User: How does a binder grip a mostly helical patch where greasy side chains lie among charged and polar ones? My target is bacteriohemerythrin from Geobacteraceae.

Target sequence: MPLCTWNSSYNLDVGIMDEHHRRLVELLNAAYDAIQLNDTHGMARIVAELLEYASYHFGTETGLMRQCAYPSQEAHQEQHSYFFRHISDLQSRLHAREPLHNLEIVIFLKEWLMQHILVTDRELAAHLAGDIPPAQGGTPPGRRSDFPSSHDAP

Starting minibinder, 88 residues: MTFKERLSLGLELIRQEGSALAARVLRLVFDLMDAIKAGQGDAEYERQMPKYKSPLTRRRIEFMFELLKEYYRRKRARKEAGLPPDDQ

Reply: It has to cover the nonpolar surface without stranding charges away from water or a partner. All structures and binding effects here are computed estimates, untested by experiment.

User: If K4F were made in the binder, would you predict stronger or weaker binding?

Reply: Much stronger, as modelled. In helix 1, Lys4 and Phe4 both lie against the target's Glu104 and Ile107, so the ring probably covers that surface better than a flexible, charged chain. Binder Glu5 also stops crowding the like-charged Glu104, while binder Met33 leaves target Glu111. This variant becomes the parent sequence.

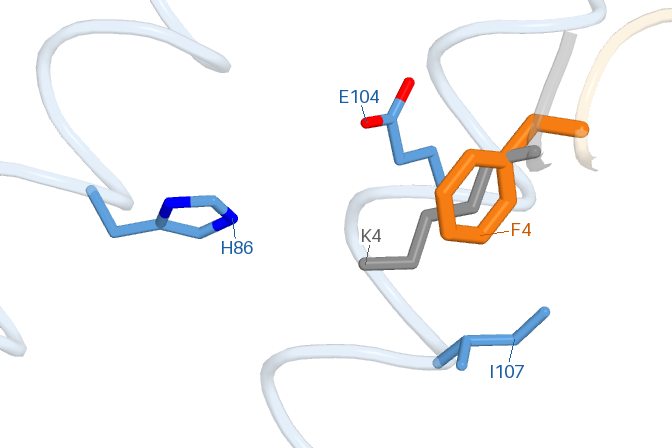
K4F beside target His86, Glu104 and Ile107, with the old side chain gray, the new one orange and target residues blue. Dashes in these pictures mark polar contacts in a single prediction; some don't hold up in repeat predictions, and the text doesn't count them.

User: What's F30W likely to do to binding?

Reply: Likely diminish it greatly. Phe30, in helix 2, nestles among the target's Leu3, Tyr32, Leu103, Val106, Ile107 and Lys110. Tryptophan loses Leu103, and binder Pro85 leaves target Tyr82, suggesting that the larger ring fits awkwardly. Phe30 stays.

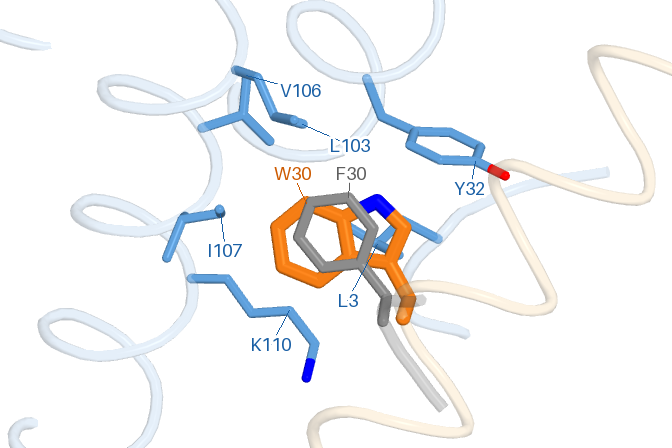
F30W among target Leu3, Tyr32, Leu103, Val106, Ile107 and Lys110.

User: Quick sanity check on S8T: predicted gain, loss, or wash?

Reply: A wash. Ser8, in helix 1, touches target Leu100. Threonine keeps that contact and adds a hydrogen bond to Leu100's backbone, without evident benefit, so serine stays.

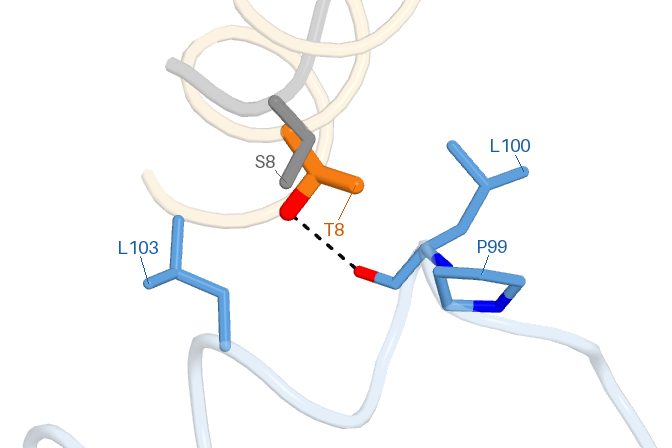
S8T near target Pro99, Leu100 and Leu103.

User: What is the expected affinity change for the F30Y variant?

Reply: A large predicted decrease. Phenylalanine's seat in the target's pocket gives way to a binder that cannot be placed reliably, so there are no new contacts to interpret. Burying a hydroxyl among nonpolar side chains may be the cost.

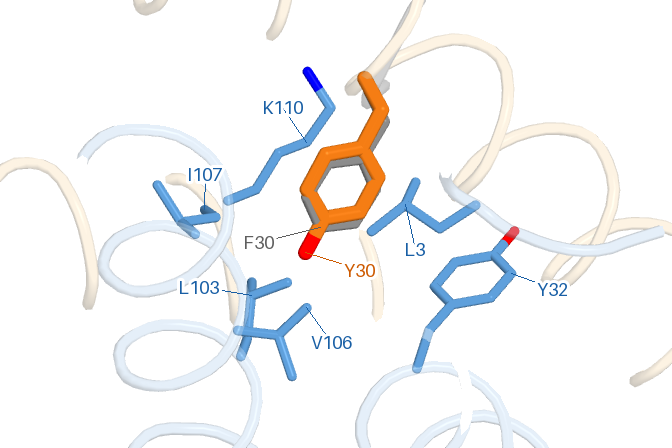
F30Y with target Leu3, Tyr32, Leu103 and Ile107.

User: Would you expect D34Y to make a stronger or weaker binder?

Reply: Much weaker, by prediction. Asp34, in helix 2, forms a salt bridge with target Lys110, whereas tyrosine finds no lasting partner. Losing the charge pair probably outweighs a new hydrogen bond from binder Arg15 to the backbone of target Ile35.

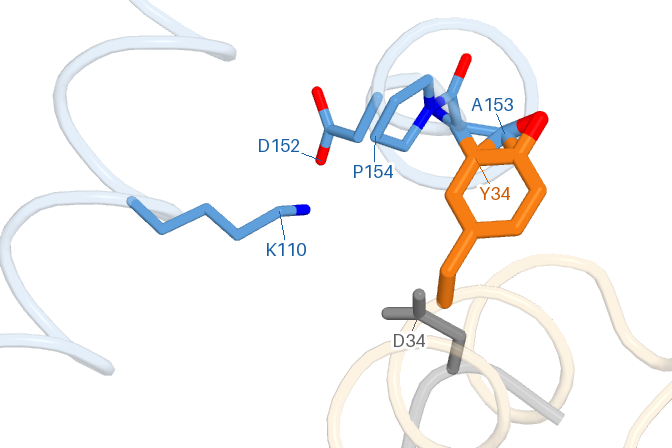
D34Y with target Lys110, Asp152, Ala153 and Pro154.

User: What's A22F likely to do to binding?

Reply: Likely enhance it. Ala22, in helix 2, has no consistent contact, but phenylalanine reaches the target's Ile35 and Gln36. Binder Arg15 also gains hydrogen bonds to both their backbones and touches target Asn38. The added coverage and those bonds may both contribute. The parent sequence now carries K4F and A22F.

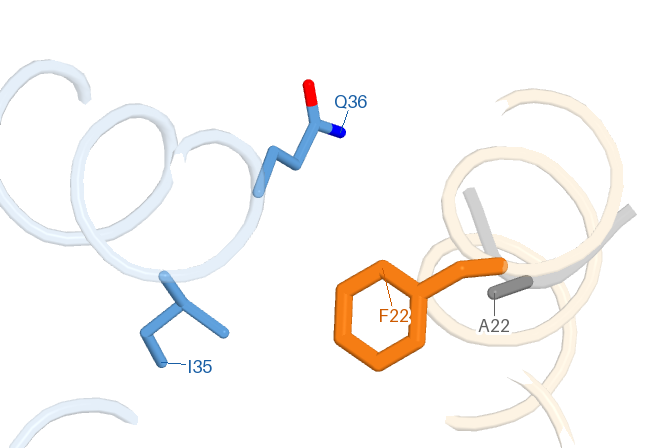
A22F beside target Ile35 and Gln36.

User: Quick check on L7Y: gain, loss, or wash?

Reply: A large predicted loss. Leu7, in helix 1, rests against target Leu103, and so does tyrosine, so the contacts don't explain it. A bulkier, polar-tipped ring may suit this spot poorly. Leucine stays.

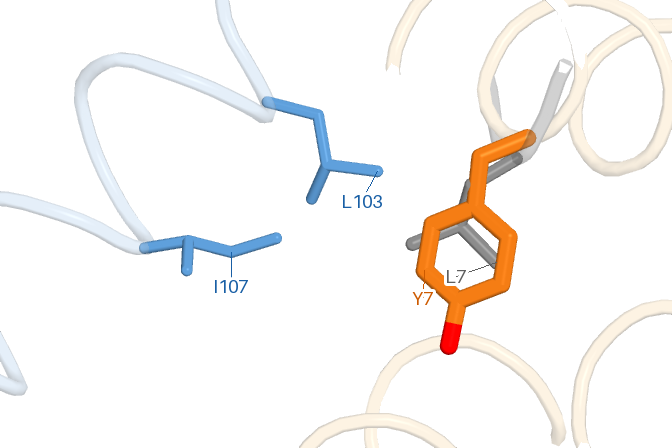
L7Y near target Leu103 and Ile107.

User: What affinity change is expected for S8T on this parent sequence?

Reply: None to speak of in the prediction. Ser8 now both touches target Leu100 and hydrogen-bonds to its backbone. Threonine does likewise, its extra methyl apparently adding nothing, and isn't adopted.

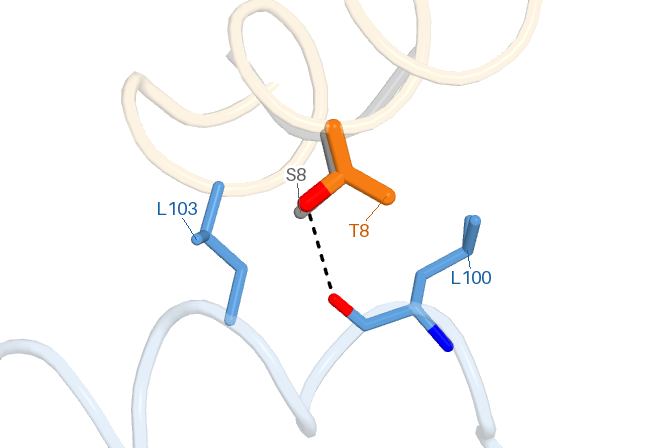
S8T beside target Leu100 and Leu103.

User: If M33I were made, would you call the modelled binder stronger or weaker?

Reply: Neither; comparable to before. Methionine and isoleucine both reach target Ile107 from helix 2, so either nonpolar chain seems adequate. Binder Lys37 no longer sits near the like-charged target Lys110, but that brings no clear advantage. Met33 stays.

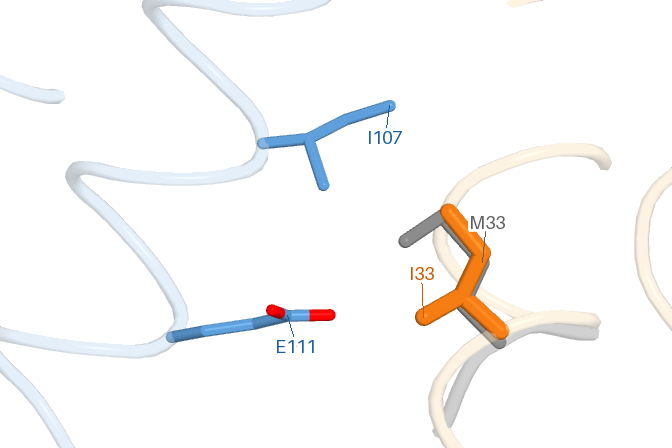
M33I near target Ile107 and Glu111.

User: What's Y72N likely to do to binding?

Reply: Likely nothing. Tyr72, in helix 4, leans on target Glu111 and hydrogen-bonds to it, while the shorter asparagine makes no persistent contact. That interaction appears dispensable, though the parent sequence keeps tyrosine.

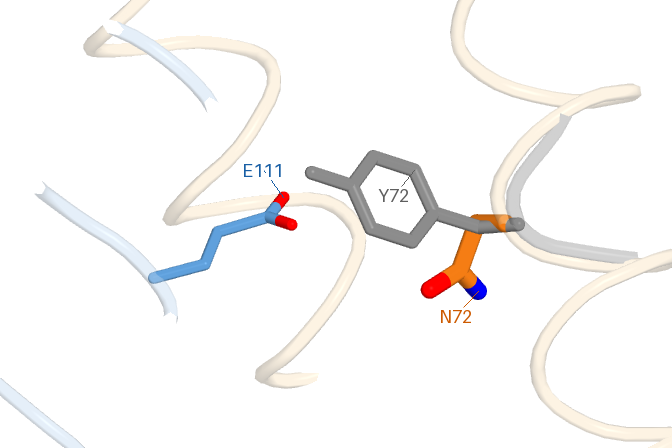
Y72N with target Glu111.

User: And L26Q: gain, loss, or wash?

Reply: A predicted loss. Leu26, in helix 2, spans the target's Tyr32, Ile35 and Gln36, while glutamine retains only Tyr32. A polar amide is probably a poorer cover for this partly greasy stretch, and the swap is dropped.

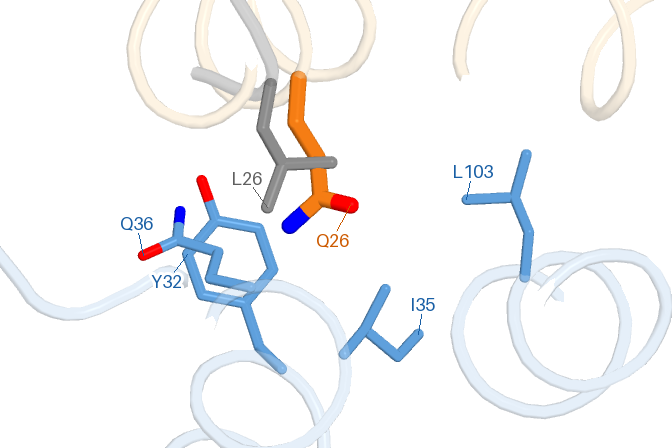
L26Q with target Tyr32, Ile35, Gln36 and Leu103.

User: What is the expected affinity change for the F30E variant?

Reply: A large computed decrease. With glutamate replacing the ring that fills the target's pocket, no dependable binding arrangement emerges. Although target Lys110 is nearby, stripping water from a carboxylate in such nonpolar surroundings is probably too costly.

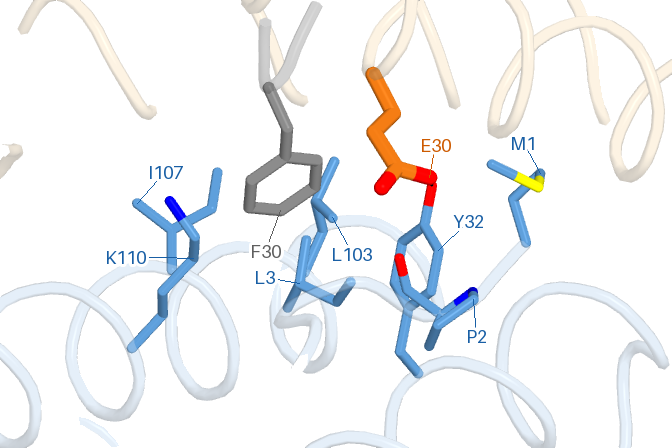
F30E with target Leu3, Tyr32, Leu103, Ile107 and Lys110.

User: With Phe22 now in the binder, would F30W be stronger or weaker?

Reply: Weaker, as predicted. This time tryptophan keeps all of phenylalanine's partners, including target Leu103, although binder Asp87 leaves target His86. Losing Leu103 therefore cannot explain both tryptophan results; ring size or shape may matter more. Phe30 stays.

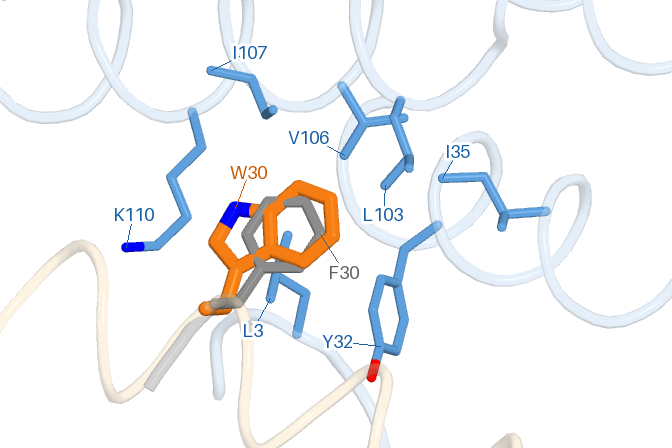
F30W among target Leu3, Tyr32, Ile35, Leu103 and Ile107.

User: What's R27V likely to do to binding?

Reply: Likely diminish it sharply. Arg27 reaches from helix 2 to hydrogen-bond with the backbone of target Pro2, whereas valine only grazes target Tyr32 and Gln36. The binder repositions, and its Arg15 loses hold of target Ile35, Gln36 and Asn38. The long arginine may help set the binder's orientation.

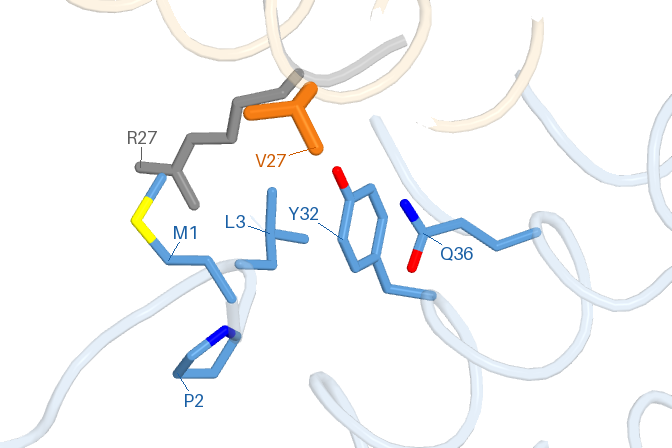
R27V with target Met1, Pro2, Leu3, Tyr32 and Gln36.

User: Quick sanity check on F4K: gain, loss, or wash?

Reply: A large modelled loss. The restored lysine keeps target Glu104 but misses Ile107, and binder Glu5 again approaches Glu104's like charge. Binder Leu7 leaves target Leu103, and binder Ser8 and Arg15 lose hydrogen bonds to the backbones of target Leu100 and Gln36, respectively. Helix 1 seems less well seated.

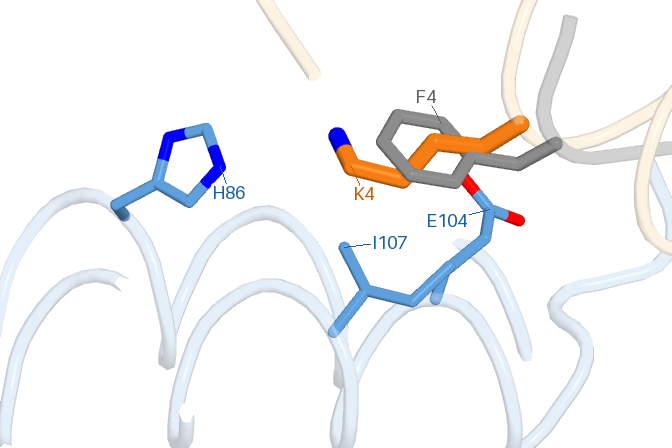
F4K beside target His86, Glu104 and Ile107.

User: What is the expected affinity change for the F4H variant?

Reply: None to speak of is predicted. Histidine keeps phenylalanine's contact with target Glu104 but not with Ile107. Alongside the lysine results, that suggests a flat, largely uncharged ring matters more than touching Ile107. Phe4 stays.

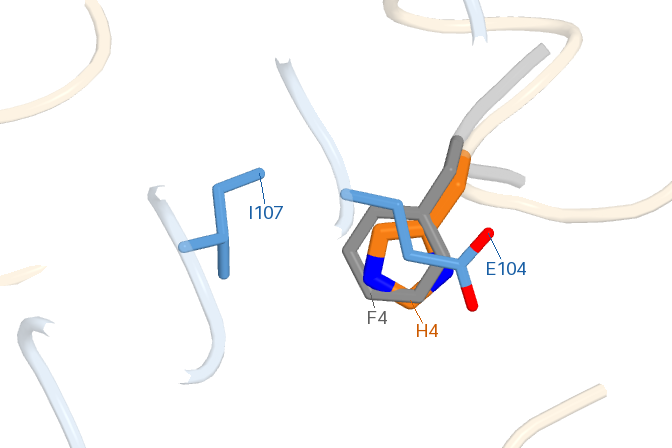
F4H beside target Glu104 and Ile107.

User: Which design comes out best overall?

Reply: The variant carrying K4F and A22F, predicted to bind far better than the start, with a confidently modelled interface.

Its sequence: MTFFERLSLGLELIRQEGSALFARVLRLVFDLMDAIKAGQGDAEYERQMPKYKSPLTRRRIEFMFELLKEYYRRKRARKEAGLPPDDQ

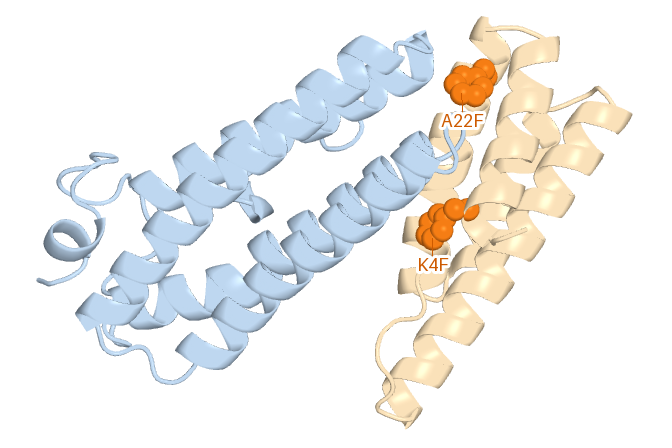
The final complex, with the target pale blue, the binder pale orange and the side chains changed by K4F and A22F as orange spheres.

User: So what does this target want from a binder?

Reply: The predictions favor a closely fitted nonpolar center with polar anchors around it. Binder Phe30 fills the pocket lined by target Leu3, Tyr32, Leu103, Val106 and Ile107, flanked by binder Leu7 and Leu26. Rings are favored at binder position 4, where phenylalanine or histidine meets target Glu104, and at 22, where phenylalanine covers target Ile35 and Gln36. The anchors are binder Arg27, bonding to the backbone of target Pro2, and binder Asp34, pairing with target Lys110.

Binder positions 8, 33 and 72 tolerate the swaps tried without improving. The predictions argue against enlarging Phe30 or making it polar, putting lysine at 4, tyrosine at 7 or glutamine at 26, and giving up either anchor.